# Nanobody variants against small ribosomal subunit protein uS17

Target, uS17: MEARNLRKTRTGVVTSNKMEKTITVAVERKVKHPIYGKFVKKTTKFHAHDDKNECSIGDIVKIMETRPLSKTKRWRLVEVVEKVK

Starting nanobody, numbered sequentially along the chain: DVQLVESGGGLVQPGGSLRLSCAASGDTGIILGMGWYRQAPGKQRELVATINMVGYIRYADSVKGRFTISRDNAKNTVYLQMNSLRPEDTAVYYCNALIVNDDNRITRYWGQGTLVTVSS

All structures and effects on binding were computed rather than measured.

## M53→I, V54→L and N104→D

M53→I and V54→L in CDR2, with N104→D in CDR3, left the ranking essentially unchanged. M53 had lain across target V13, A26, V27 and E28, whereas the shorter isoleucine reached only E28. L54 preserved the contact with target V13, and D104 formed salt bridges to target R10 and R29. These changes may have offset one another. The starting design remained the incumbent.

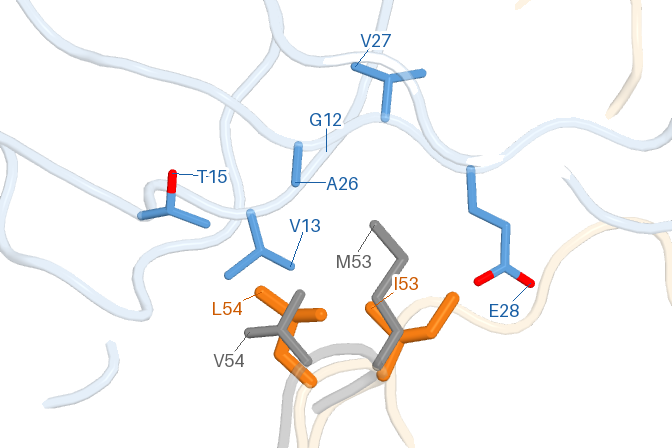
M53→I and V54→L near target V13, A26, V27 and E28, with old side chains gray, new ones orange and target residues blue. Each close-up shows one of several predicted models, with close polar atoms joined by dashes; some don't hold up in repeat predictions, and the text doesn't count them.

## Y56→F and L98→V

Combining Y56→F in CDR2 with L98→V in CDR3 gave a predicted loss. F56 retained target I57 and G58 and added V84, while V98 still met target I60. Binder L32 and V54, however, lost target T11 and V13, respectively, suggesting a looser fit against that strand.

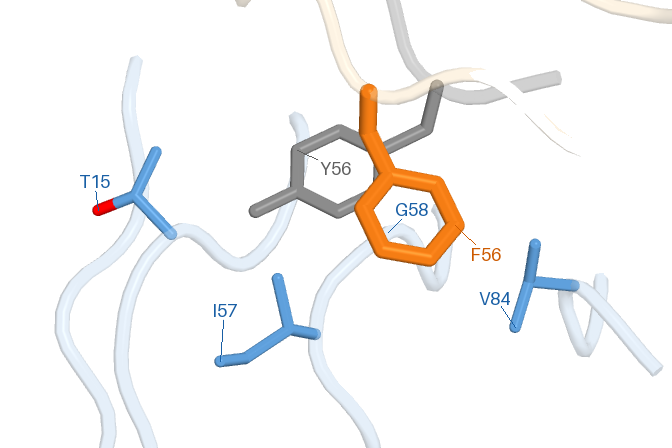
Y56→F beside target I57, G58 and V84.

## L32→I, N52→H and Y56→L

The variant with L32→I in CDR1 and N52→H and Y56→L in CDR2 ranked lower. I32 kept target I60 but lost T11, and L56 kept target I57 but lost G58. N52 had touched target V13 and hydrogen-bonded to the G58 backbone; the bulkier histidine did neither, perhaps because its ring could not match the amide's geometry.

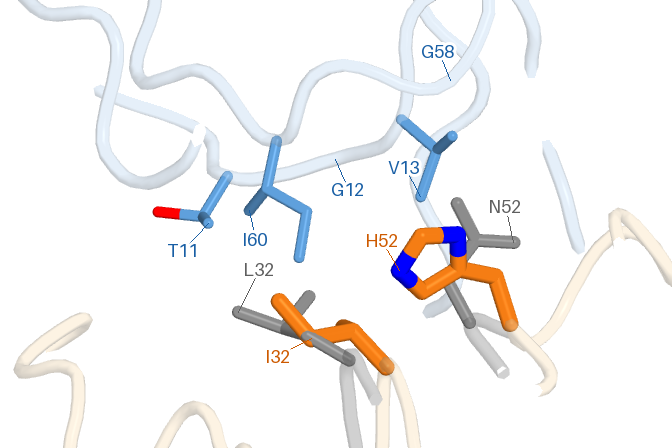
L32→I and N52→H near target T11, V13, G58 and I60.

## I106→G and R108→Y

The CDR3 mutations I106→G and R108→Y produced a predicted loss. Glycine removed the side chain that had rested against target T11 and V81. Tyrosine replaced the salt bridge to target E82 with a hydrogen bond. Either the missing nonpolar surface or the missing charge could have been responsible.

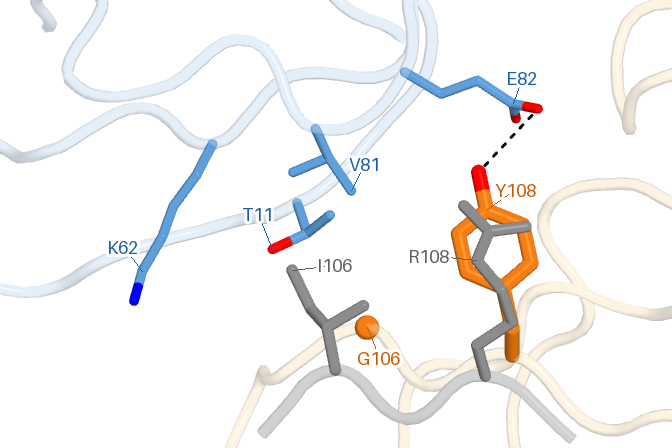
I106→G and R108→Y near target T11, V81 and E82.

## G29→E, V54→N and Y56→I

G29→E in CDR1, together with V54→N and Y56→I in CDR2, ranked below the incumbent. The backbone hydrogen bond from G29 to target K30 disappeared, and glutamate only grazed that lysine despite its opposite charge. N54 and I56 kept their partners, although a polar amide was probably a poorer match for target V13.

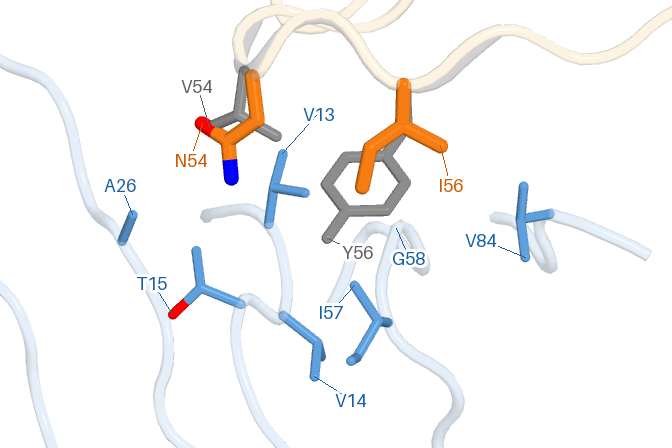
V54→N and Y56→I near target V13, I57 and G58.

## R58→K, L98→F and I106→L

R58→K in CDR2, with L98→F and I106→L in CDR3, led to a predicted loss. Lysine lacked arginine's hydrogen bond to the target V84 backbone and brought its positive charge close to target K85. F98 added target E82, but L106 lost T11. Binder N52 also gave up its bond to target G58, while L32 and V54 lost T11 and V13, so the disturbance appeared widespread.

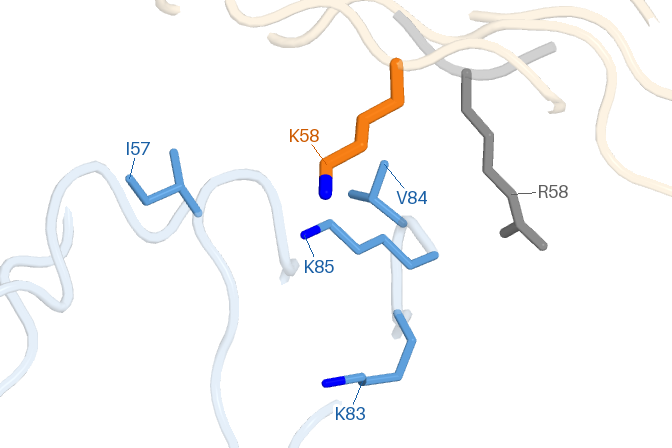
R58→K beside target V84 and K85.

## L32→G and I106→T

With L32→G in CDR1 and I106→T in CDR3, the variant ranked far lower. Leucine had spanned target T11 and I60, whereas glycine scarcely reached I60. T106 retained target T11 and V81, though with a more polar side chain. Reduced hydrophobic burial around T11 and I60 was a plausible cause.

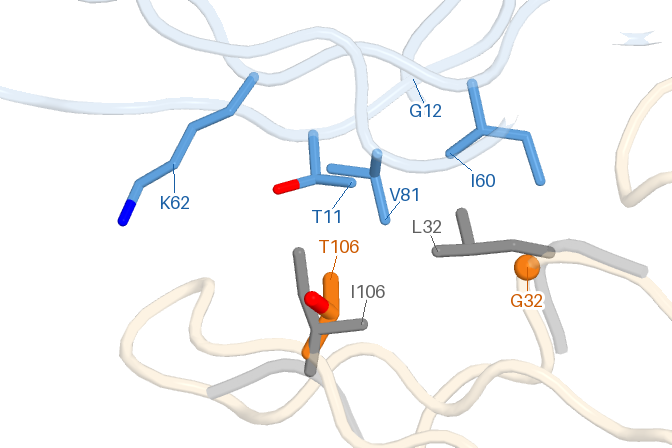
L32→G and I106→T near target T11, I60 and V81.

## G29→I and I30→L

The CDR1 pair G29→I and I30→L brought no appreciable predicted change, and the incumbent was kept. The backbone hydrogen bond at position 29 moved from target K30 to K41, while binder T28 took over the bond to K30. L30 preserved the contacts with target E28, R29 and K30 and added K41. The loop seemed to accommodate a similar aliphatic residue by rearranging.

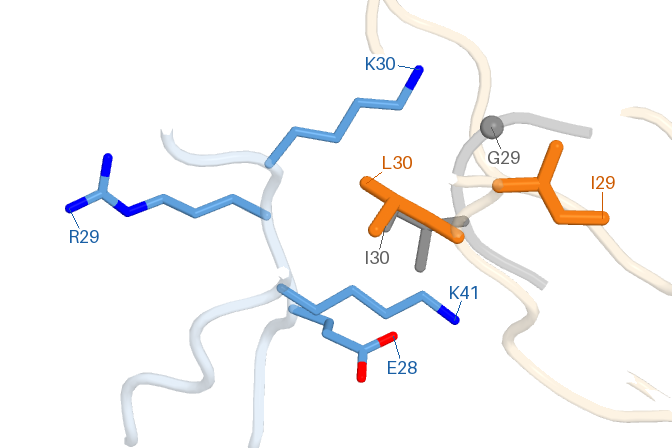
G29→I and I30→L beside target E28, R29, K30 and K41.

## I30→E, M53→H and L98→R

I30→E, M53→H and L98→R, one in each CDR, caused a large predicted loss. The variant could not be placed reliably on the target, so its contacts were unknown. Each mutation put a charged or polar group where a nonpolar side chain had met the target, at E28–K30, around V13 and at I60, respectively, which may have made burial too costly.

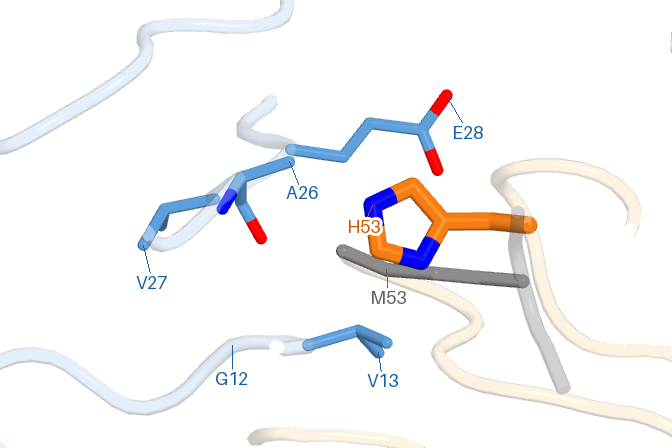
M53→H near target V13, A26, V27 and E28.

## L32→Q and V100→P

L32→Q in CDR1 and V100→P in CDR3 ranked far below the incumbent. The binding orientation was again uncertain. Glutamine may have been too polar for leucine's site between target T11 and I60. V100 had only brushed target T11, but proline could have altered the shape of CDR3.

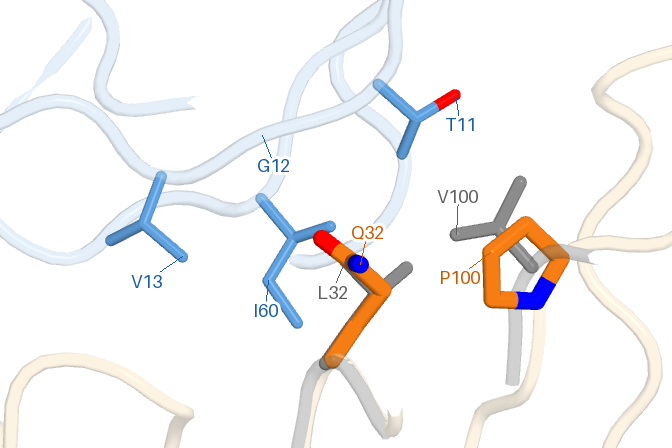
L32→Q and V100→P near target T11 and I60.

## N52→L, M53→A and R58→Q

For the CDR2 mutations N52→L, M53→A and R58→Q, the predicted loss was large. No dependable model of the complex emerged. Leucine could not supply asparagine's side-chain hydrogen bond to target G58, alanine offered little surface to V13 and its neighbors, and glutamine shortened the reach toward V84. Their separate effects could not be resolved.

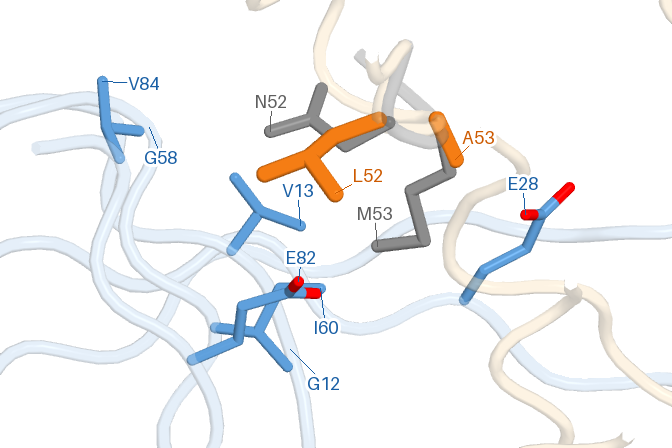
N52→L and M53→A near target V13, E28 and G58, with the variant superimposed on the incumbent's pose.

## V100→Y and I106→V

V100→Y and I106→V, both in CDR3, lowered the ranking. Tyrosine made fuller contact with target T11, but the shortened V106 no longer reached target V81, and binder N52 lost target V13. The added ring apparently did not compensate.

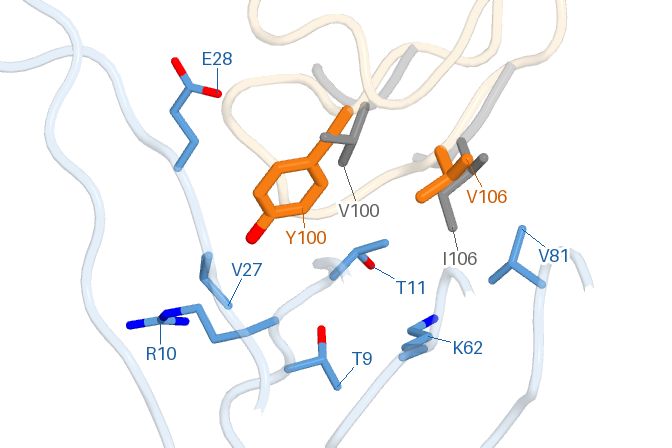
V100→Y and I106→V near target T11 and V81.

## G33→R, M53→I and D103→Y

G33→R in CDR1, M53→I in CDR2 and D103→Y in CDR3 gave a predicted gain, and this variant became the incumbent. Where glycine had made no lasting contact, R33 formed a salt bridge to target E82. I53 retained only target V13 and E28, position 103 stayed clear of the target, and binder N104 gained a hydrogen bond to target T11. The new charge pair was the likeliest contributor, although it was not tested alone.

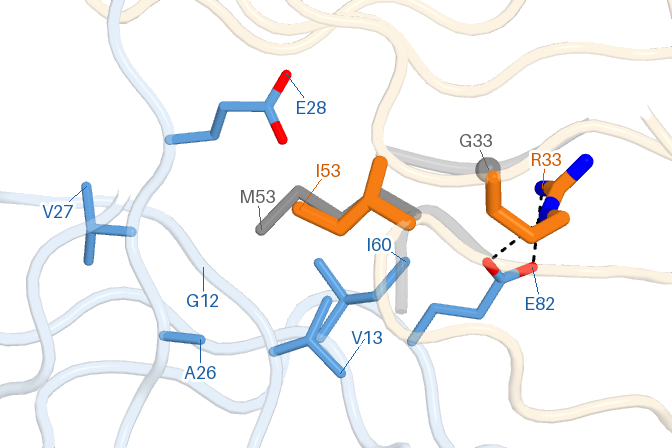
G33→R and M53→I near target V13, E28 and E82.

## T28→Q, I30→V and R33→D

The CDR1 variant carrying T28→Q, I30→V and R33→D ranked lower than the new incumbent. D33 touched target I60 but replaced the salt bridge with a negative charge near E82, a probable source of repulsion. The smaller V30 lost target K30, which Q28, like threonine before it, only skimmed.

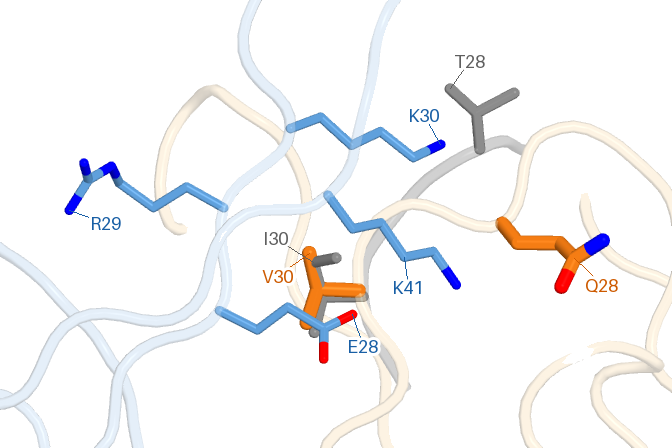
T28→Q and I30→V beside target E28, R29 and K30.

## V54→L, Y56→F and N104→D

V54→L and Y56→F in CDR2, with N104→D in CDR3, ranked higher and were carried forward. L54 and F56 kept their predecessors' partners, although binder I53 lost target V13. D104 preserved the hydrogen bonds to target T9 and T11, and added a bond to the T11 backbone, close contact with T9 and R10, and a salt bridge to K62. A carboxylate plausibly suited this polar, basic patch. All three mutations had appeared earlier without a gain, so their value probably depended on the accompanying residues.

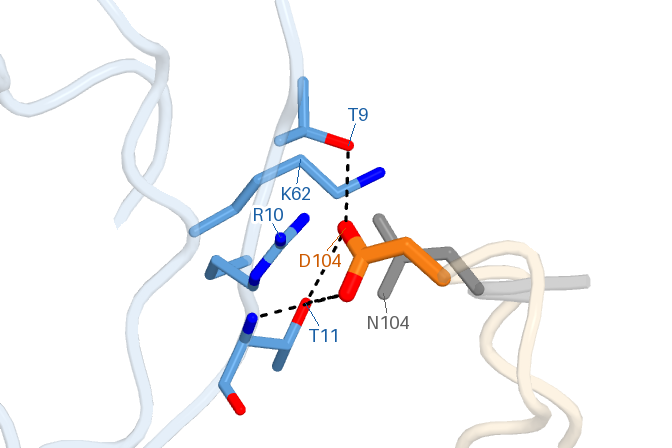
N104→D among target T9, R10, T11 and K62.

## L32→V and R58→L

A large predicted loss followed L32→V in CDR1 and R58→L in CDR2. V32 still met target I60, and L58 still met target K85. Binder V100 gained target T11, but the salt bridge from binder D104 to target K62 broke. These modest changes did not fully explain the size of the drop.

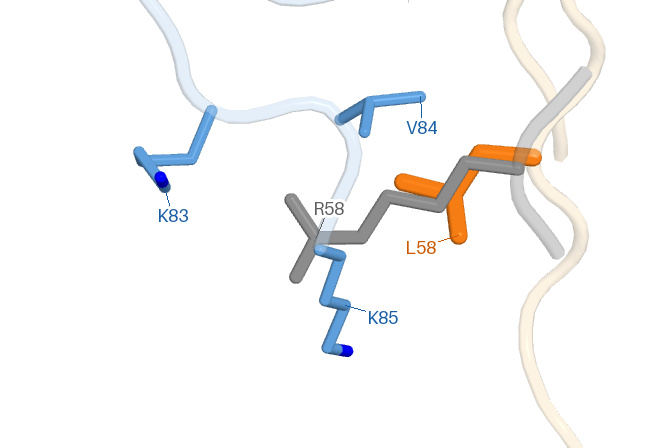
R58→L beside target K83, V84 and K85.

## I30→D and L32→I

I30→D and L32→I in CDR1 placed the variant far lower. I30 had lain against target E28, R29, K30 and K41, whereas aspartate made only a hydrogen bond to the K30 backbone. I32 extended its contacts to target T11, G12 and V13, but binder F56, L98 and D104 lost target V84, I60 and R10, respectively. Removing the nonpolar side chain at position 30 may have shifted the whole interface.

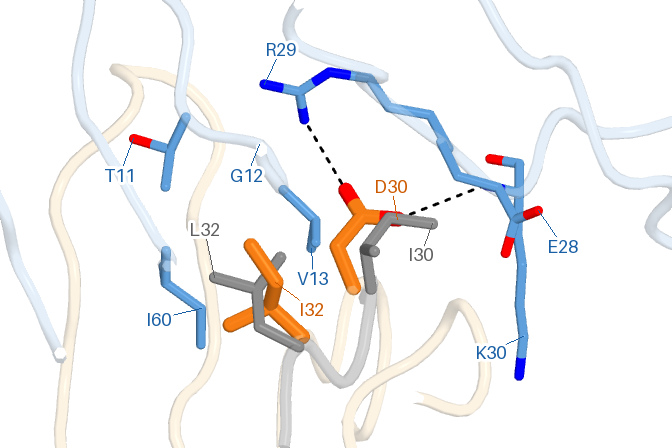
I30→D and L32→I near target T11, V13, E28, K30 and I60.

## T28→I and I99→D

T28→I in CDR1 and I99→D in CDR3 yielded a predicted gain, making this variant the incumbent. Neither original residue had held a contact, nor did D99, but I28 formed a backbone hydrogen bond to target K30. Binder L32 regained target T11, R108 bonded to the target V81 backbone, and L98 moved from target I60 to E82. Any benefit was probably indirect, through the positioning of the loops.

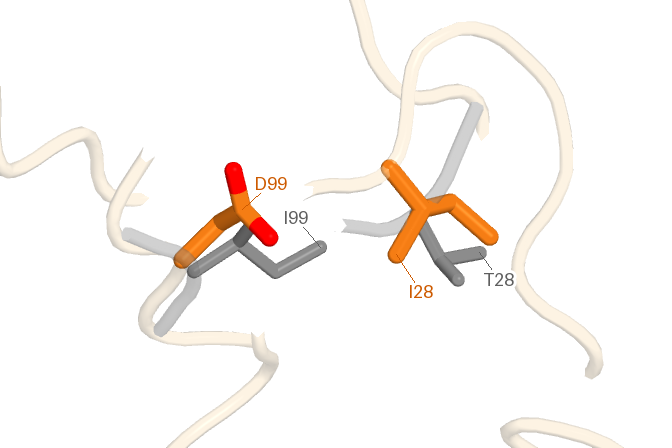
T28→I and I99→D, with no target residue near enough to be drawn.

## R33→S, I57→P and I106→G

R33→S in CDR1, I57→P in CDR2 and I106→G in CDR3 ranked below the incumbent. Serine exchanged the salt bridge to target E82 for a hydrogen bond and lost I60. G106 gave up target T11 and V81, while P57 came only marginally into contact with target V84. Binder G29 and I30 also lost target K30, suggesting that CDR1 had loosened.

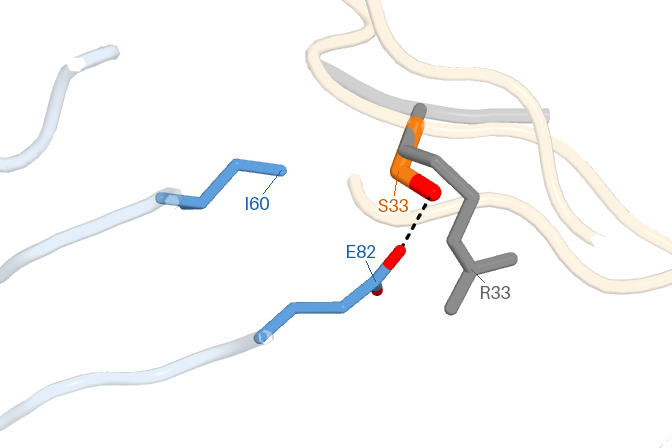
R33→S beside target I60 and E82.

## Final design and target preferences

The best design carried T28→I, G33→R, M53→I, V54→L, Y56→F, I99→D, D103→Y and N104→D. It ranked far above the start, and its interface was predicted with confidence.

Final sequence: DVQLVESGGGLVQPGGSLRLSCAASGDIGIILRMGWYRQAPGKQRELVATINILGFIRYADSVKGRFTISRDNAKNTVYLQMNSLRPEDTAVYYCNALDVNDYDRITRYWGQGTLVTVSS

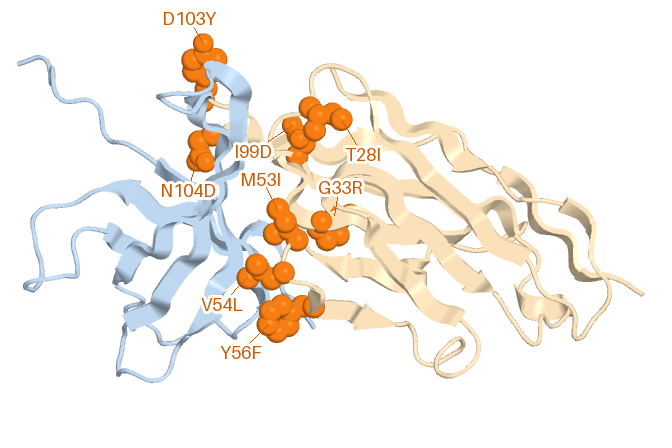
The final complex, with the target pale blue, the binder pale orange and side chains differing from the start as orange spheres.

Because mutations were always combined, the preferences of individual positions remained inferences. The predictions favored aliphatic side chains against the target's strands: leucine at binder position 32 for T11 and I60, isoleucine at 106 for T11 and V81, and isoleucine or leucine at 30 for E28–K30 and K41. Nonpolar residues also suited binder positions 53, 54 and 98, and an aromatic ring at 56 covered target I57, G58 and V84.

Around these contacts, the predictions favored complementary charges, with binder R33 and R108 paired to target E82 and binder D104 beside target T9, T11 and K62. They also favored keeping binder N52 for the target G58 backbone, R58 beside target K85, and backbone hydrogen bonds from CDR1 to target K30.

The changes to avoid were a smaller or acidic residue at binder position 30, a negative charge facing target E82, and loss of arginine at binder position 33, 58 or 108. Every tested replacement of binder L32 or I106, however conservative, belonged to a variant that ranked lower.